A lysine on a loop of the DUF2171 domain-containing protein from Pseudomonadota was the landmark of this site. Its loop continued through asparagine, alanine and proline, and the neighboring strands added histidines, valines and charged side chains. The binder was an antibody Fv, whose heavy (HC) and light (LC) chains a script altered step by step. All structures and binding effects described here were computed, not measured.

Target: MVDKSEIKEHAEVVDNNGNIVGVVDHLEGDHEIKLAKNAPESGGQHHLIPISWVDRIEENQVVLSKSISEVEQNWKAI

Starting design: VH: QVQLQQSGAELMKPGASVKISCKATGYTSKSNGFEWVKQRPGHGLEWIGEIFAVNGRSHYNEKFKGKATFTADKSSNTAYMQLSSLTSEDSAVYYCARVWDIATGAYDYWGQGTSVTVSS VL: DIKMTQSPSSMYASLGERVTITCKASQDVLNDLNWFQQKPGKSPKTLIYRADNLEDGVPSRFSGSGSGQDYSLTISSLEYEDMGIYYCLQAYGATDTFGSGTKLEIK

Structure prediction before any mutation:
Amino acid sequence: MVDKSEIKEHAEVVDNNGNIVGVVDHLEGDHEIKLAKNAPESGGQHHLIPISWVDRIEENQVVLSKSISEVEQNWKAI
Amino acid sequence: QVQLQQSGAELMKPGASVKISCKATGYTSKSNGFEWVKQRPGHGLEWIGEIFAVNGRSHYNEKFKGKATFTADKSSNTAYMQLSSLTSEDSAVYYCARVWDIATGAYDYWGQGTSVTVSS
Amino acid sequence: DIKMTQSPSSMYASLGERVTITCKASQDVLNDLNWFQQKPGKSPKTLIYRADNLEDGVPSRFSGSGSGQDYSLTISSLEYEDMGIYYCLQAYGATDTFGSGTKLEIK
């Protein structure tokens, strides 16, 4: 598991195949990442995803261990 | 430097349609959308909606569904808003804006505005 | 839609005076609250984003505060160039909504 301090605002978030999921708005509490509402993939809403879904950090990208379809089925809109 | 250039003022008759353009120039993130905002004297600012040129997705304020239609041209980085079935209620200044830093949600760049006047 | 109630609708203040403008949201907007300034004949300009963050190039006499449903914009010492209309905007909900505006005039 990556440390939450490695997850930066503005970082692009991608799935396990490099598909764009969204952009980090900020960390919400100790365990969640809030994804920006104004990203083209966001459907006009903020979403929360668990930090536990992060596989690795690469060059300011947050790489998830899940596919984009798994993410979209399980993320929480806010 | 990012700039948003809107098309010029429009004088329209009731029942007509008008199409307003907003061209972005300068450095532009591919994740940024175009926001559309209406301003009538004495009525403040209203968000109409947004469009993302990168994938063509649009989100509308429910109040403006059926009134406003967004399109975009990715190659020219230009967004368009069409207003249909114009009435005097549509007389306003219309702004395009961009959220530059999408992590903040701030409208960092604004166009100069397009005045639409619907005559009787 | 999240309703924004902005107060006051207009005000007069003297140069050097501390000015405070408030916005109340109809629900918690979790600090997704921005402040804009619009001078006559000009496009709006962002002053504050996410409740209390000063936009680059905005004078430090501007500050934002608040949380939950209640937010304020403060000008610590009013200057002549600060005349204009001030708006809040919540960006928490799917539909962005603006406050009704506060016209600030210098007496």

Numbering is sequential along each chain, and residues without an HC or LC prefix are the target's. In the starting model, the lysine, K37, formed a salt bridge with LC D96 and hydrogen bonds with the CDR-L3 backbone. HC F52 lay against N38, A39 and P40, and HC I102 against V23, N38 and A39. HC D101 and HC A103 met H10, while LC R50 paired with E9 and D25, and LC D32 with K34.

Step 1 combined HC I102→L + LC A91→R + LC A94→N, and predicted binding was reduced. The changes affected the CDR-H3 packing around V23 and, in CDR-L3, a residue whose backbone had bonded to K37 and another that had grazed G44. The variant could not be placed reliably on the target, so its contacts offered no explanation.

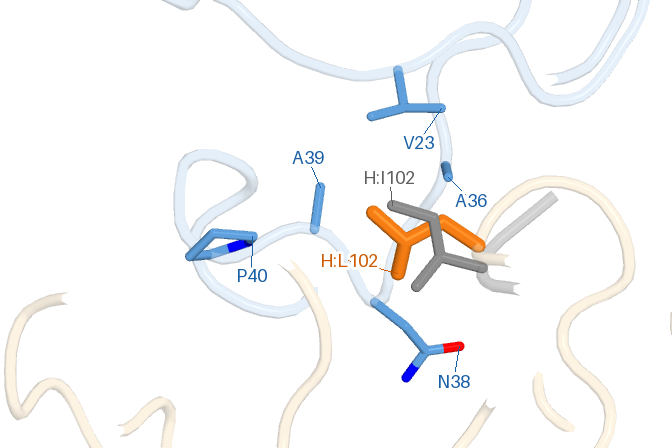
HC I102→L is laid onto the earlier design's pose, with the old side chain gray, the new one orange and target residues including V23, N38 and A39 blue. These views use one predicted model apiece and draw its polar contacts as dashes; only those that persist from model to model count as bonds in the text.

HC I102→Y alone, in step 2, was computed to be unfavorable. Isoleucine had fitted against V23, N38 and A39, whereas tyrosine gave no dependable binding arrangement. A long aromatic side chain with a polar tip probably suited this patch less well than a compact aliphatic one.

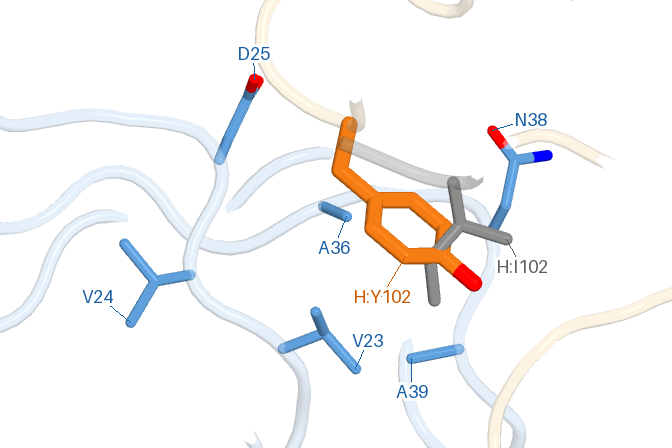
HC I102→Y is shown beside target V23, D25, N38 and A39.

In step 3, HC F52→M + HC V54→S + LC D32→E + LC A91→W lowered predicted binding. The complex became uncertain. Thinning the CDR-H2 cover over P40, lengthening the acid paired with K34 or crowding K37 with tryptophan could each have contributed.

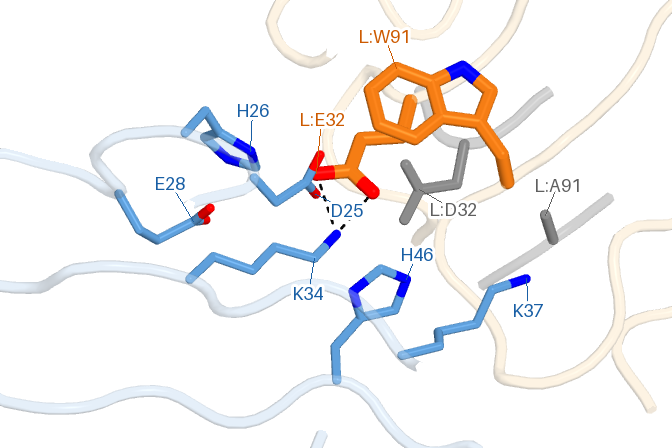
LC D32→E and LC A91→W appear with target D25, K34, K37 and H46.

Step 4 made the single change LC Y92→L, and predicted binding improved. This CDR-L3 tyrosine had only brushed K37, H46 and I78, but leucine settled against I78. A better fit between aliphatic side chains was the likely benefit, and the variant became the best design so far.

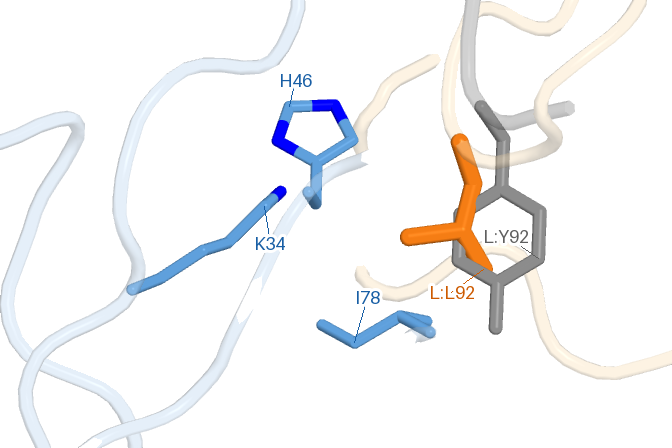
LC Y92→L is shown with target K34, H46 and I78.

With HC A103→Y in step 5, predicted binding fell sharply. The alanine's methyl group had rested on H10, and with tyrosine there the Fv had no well-defined placement. Since nothing else changed, I would infer that this part of CDR-H3 had little room for a large ring.

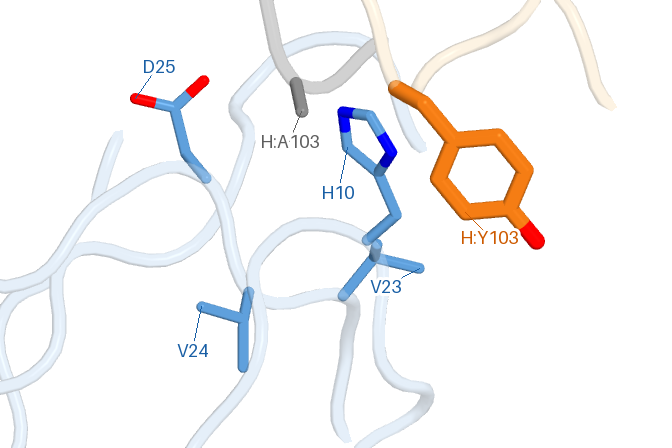
HC A103→Y appears beside target H10, V23, V24 and D25.

Step 6, HC R57→K + HC A103→S + LC L30→N + LC L92→E, was computed to be strongly unfavorable. HC R57 and LC L30 had been marginal at the interface, but the other changes put polar groups where nonpolar ones had met H10 and I78. That may have been costly, although no trustworthy complex emerged to show it.

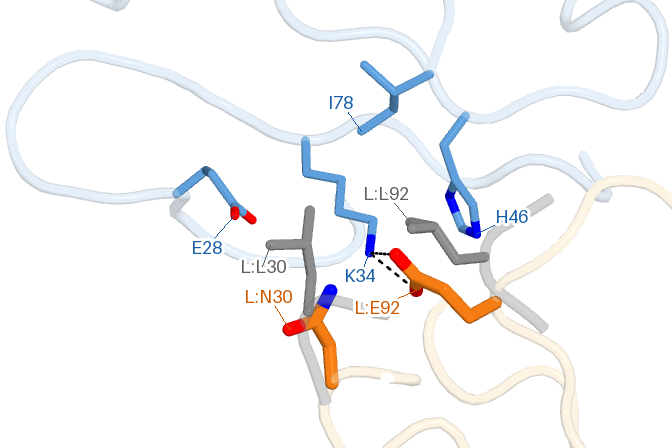
LC L92→E and LC L30→N are drawn with target E28, K34, H46 and I78.

HC S31→R + HC V99→A + LC L30→E + LC A91→N followed in step 7 and reduced predicted binding. The new CDR-H1 arginine reached I20 and P40 and formed a salt bridge with E41, while LC E30 found no stable partner. However, N38 lost its packing with HC V99 and its hydrogen bond with HC E50, and LC N91 lacked the alanine's backbone bonds to K37 and H46. Those losses plausibly outweighed the new contacts.

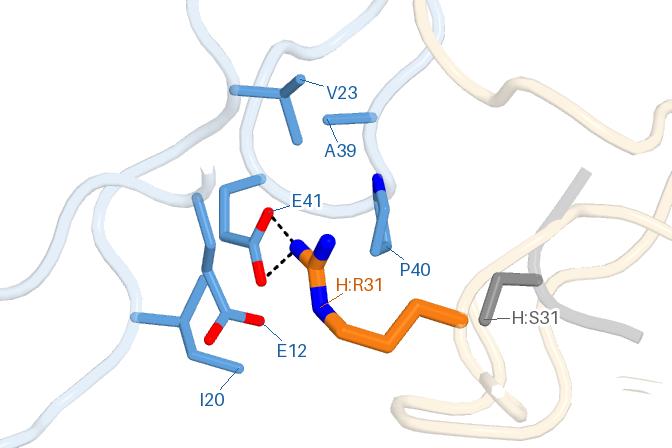
HC S31→R is shown near target I20, P40 and E41.

Step 8 brought HC F52→A + LC L92→F + LC A94→L, with a large drop in predicted binding. Alanine removed the ring that had covered N38, A39 and P40, while CDR-L3 gained bulk near I78 and G44. The binding geometry was left unresolved, and lost packing could not be distinguished from crowding.

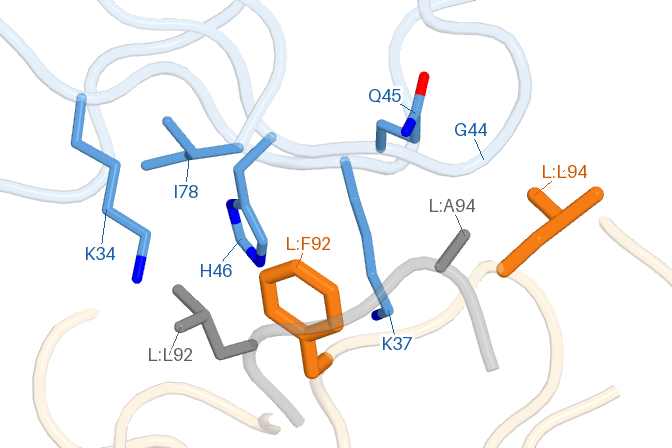
LC L92→F and LC A94→L appear with target K37, G44, H46 and I78.

For step 9, HC A103→L + LC R50→Y + LC L92→I, the computed effect was highly unfavorable. Tyrosine could not reproduce the CDR-L2 arginine's salt bridge with D25, leucine enlarged the side chain facing H10, and isoleucine altered the branching beside I78. Without a reliable model of the complex, all remained possible causes.

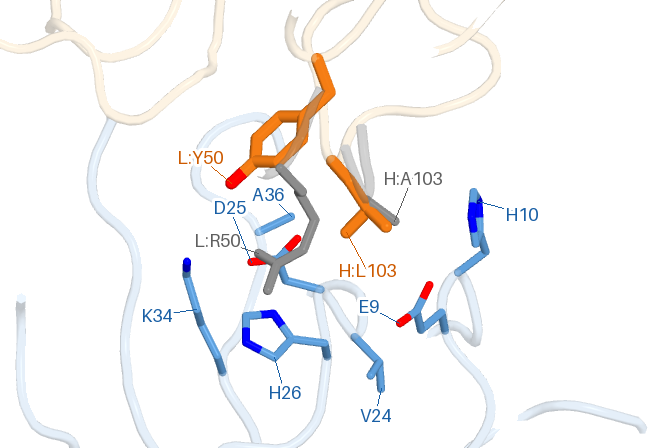
HC A103→L and LC R50→Y are shown among target E9, H10, D25 and H26.

In step 10, HC N55→F + HC I102→V + HC G105→R greatly reduced predicted binding. The changes removed the amide bonded to the P40 backbone, shortened the side chain on V23 and put a large cation where glycine had skimmed N38. No convincing placement was found, and no single change could be blamed.

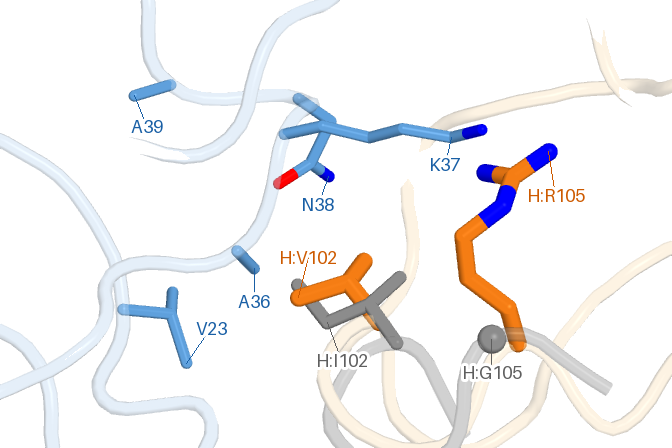
HC I102→V and HC G105→R are drawn beside target V23, K37, N38 and A39.

In step 11, HC S31→R + LC L30→D + LC G93→A greatly improved predicted binding. Where serine had scarcely reached P40, HC R31 lay against it and paired with E41. In CDR-L1, LC D30 replaced a nearly idle leucine and formed a salt bridge with K34, despite sitting near the similarly charged E28. LC A93 kept the backbone bond to K37, and N38 gained a hydrogen bond with HC E35 while losing its packing with HC I102. The new charge pairs probably helped, though neither was tested alone. All three changes were carried forward.

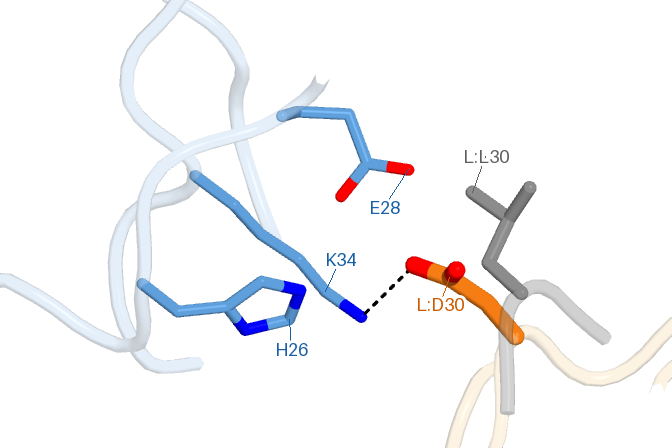
LC L30→D is shown with target H26, E28 and K34.

LC A94→S, in step 12, left predicted binding essentially unchanged. Serine, like alanine, only skirted K37, G44 and Q45, so its hydroxyl apparently added nothing useful. The best design so far kept alanine.

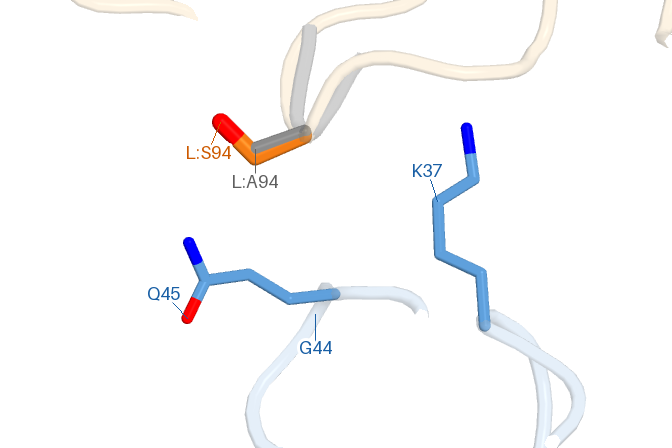
LC A94→S appears next to target K37, G44 and Q45.

Step 13, HC D101→E + LC N31→D + LC A91→N + LC D96→E, was computed to be favorable. Both lengthened acids kept their polar interactions and added packing, HC E101 with H10 and LC E96 with K37. LC D31 made no lasting contact. Hydrogen bonds appeared between HC H59 and the G44 backbone and between the LC L92 backbone and H46. Others disappeared: those from the backbone at LC positions 91 and 93, from HC E50 to N38 and from LC D32 to H46. Glutamate's extra methylene may have improved the fit, but the credit belonged to the whole set, which was retained.

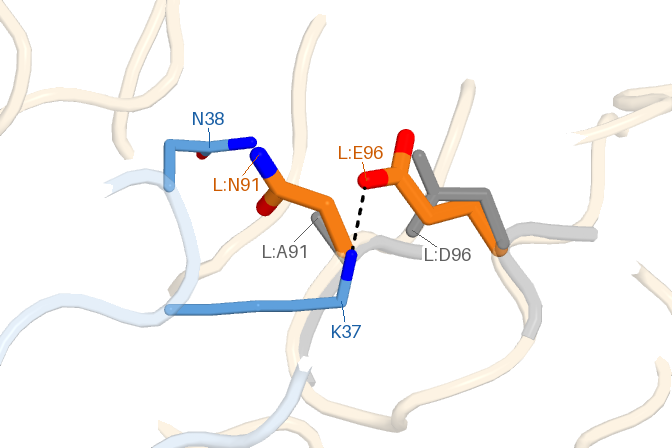
LC A91→N and LC D96→E are shown with target K37 and N38.

After HC V54→I in step 14, predicted binding was about the same. Either side chain rested on P40, suggesting that valine already supplied the useful nonpolar surface, and valine stayed.

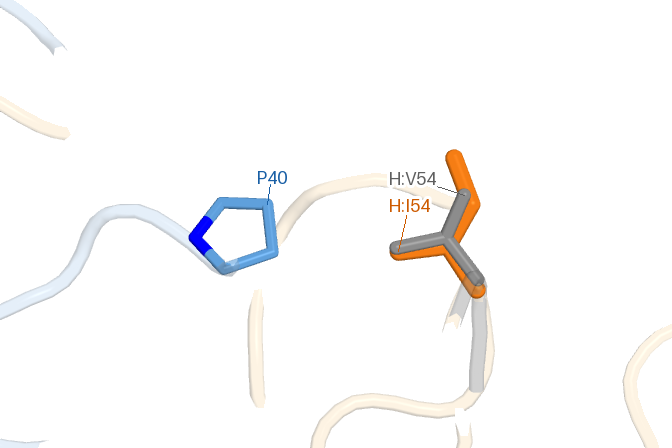
HC V54→I is drawn beside target P40.

Step 15 introduced HC F52→W + LC D30→E + LC E96→M, and predicted binding was much reduced. HC W52 and LC E30 kept their predecessors' partners, but methionine gave up the salt bridge and hardly reached K37. LC N91 now engaged that lysine and HC A103 met V23, while HC H59 lost contacts with G43 and G44, and HC E101 its hydrogen bond to H10. Removing the countercharge for K37 was a plausible cause, though it was not isolated.

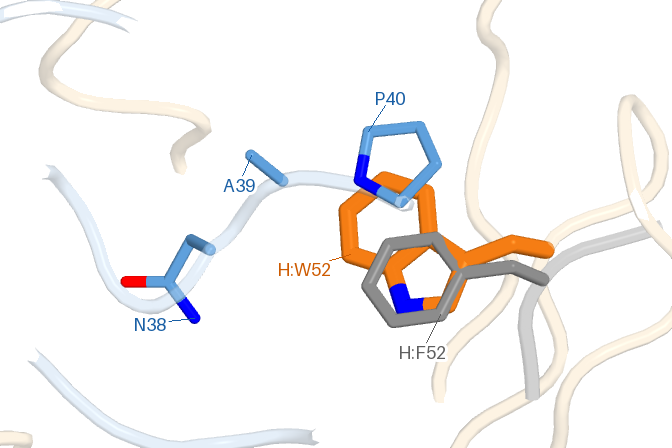
HC F52→W appears against target N38, A39 and P40.

HC E101→F + HC I102→G + LC D30→P, in step 16, was computed to be unfavorable. CDR-H3 traded roles: HC F101 took over V23 and A39, the HC G102 backbone bonded to H10, and HC W100 leaned on that histidine. Proline could not maintain the salt bridge with K34, and LC R50 lost its own with D25. The replacement contacts apparently did not make up for such losses.

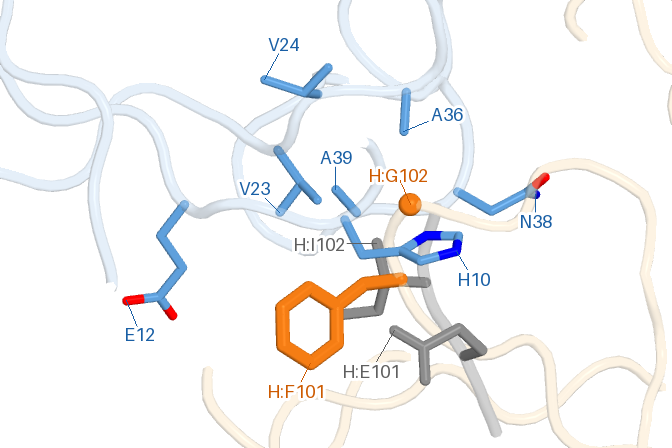
HC I102→G and HC E101→F are shown with target H10, V23, N38 and A39.

The best design overall came from step 13, with a confidently modelled interface and predicted binding far better than at the start. It carried HC S31→R + HC D101→E + LC L30→D + LC N31→D + LC A91→N + LC Y92→L + LC G93→A + LC D96→E.

Final design: VH: QVQLQQSGAELMKPGASVKISCKATGYTSKRNGFEWVKQRPGHGLEWIGEIFAVNGRSHYNEKFKGKATFTADKSSNTAYMQLSSLTSEDSAVYYCARVWEIATGAYDYWGQGTSVTVSS VL: DIKMTQSPSSMYASLGERVTITCKASQDVDDDLNWFQQKPGKSPKTLIYRADNLEDGVPSRFSGSGSGQDYSLTISSLEYEDMGIYYCLQNLAATETFGSGTKLEIK

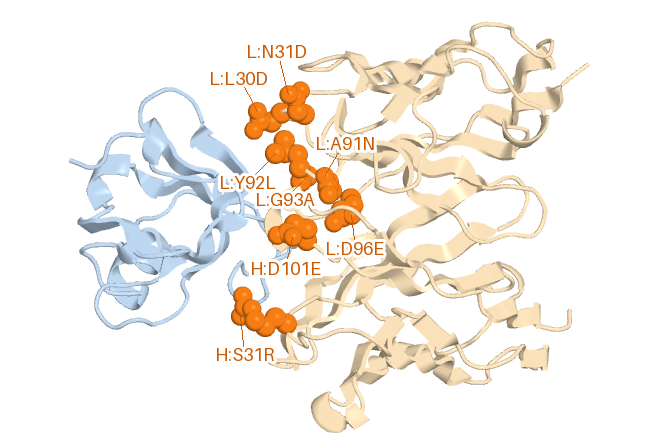
The whole final complex is shown with the target pale blue, the binder pale orange and the side chains that differ from the start as orange spheres.

The predictions favored a binder that matched the target's charges around a close-fitting nonpolar patch. That meant an acid at LC 96 for K37, acids at LC 30 and LC 32 for K34, arginine at HC 31 for E41 and arginine at LC 50 for E9 and D25. Hydrogen bonds came from glutamates at HC 101 for H10 and HC 35 for N38, with HC N55 and HC H59 holding the loop's backbone. Packing came from phenylalanine at HC 52 over N38 to P40, valine or isoleucine at HC 54 on P40, isoleucine at HC 102 on V23, a small alanine at HC 103 against H10 and leucine at LC 92 on I78.

The clearest thing to avoid, according to the predictions, was a bulky tyrosine at HC 102 or HC 103. Less directly, because the evidence came from combined changes, they also argued against stripping the ring from HC 52, uncovering N38 or removing the charged partners of K37, K34 and D25.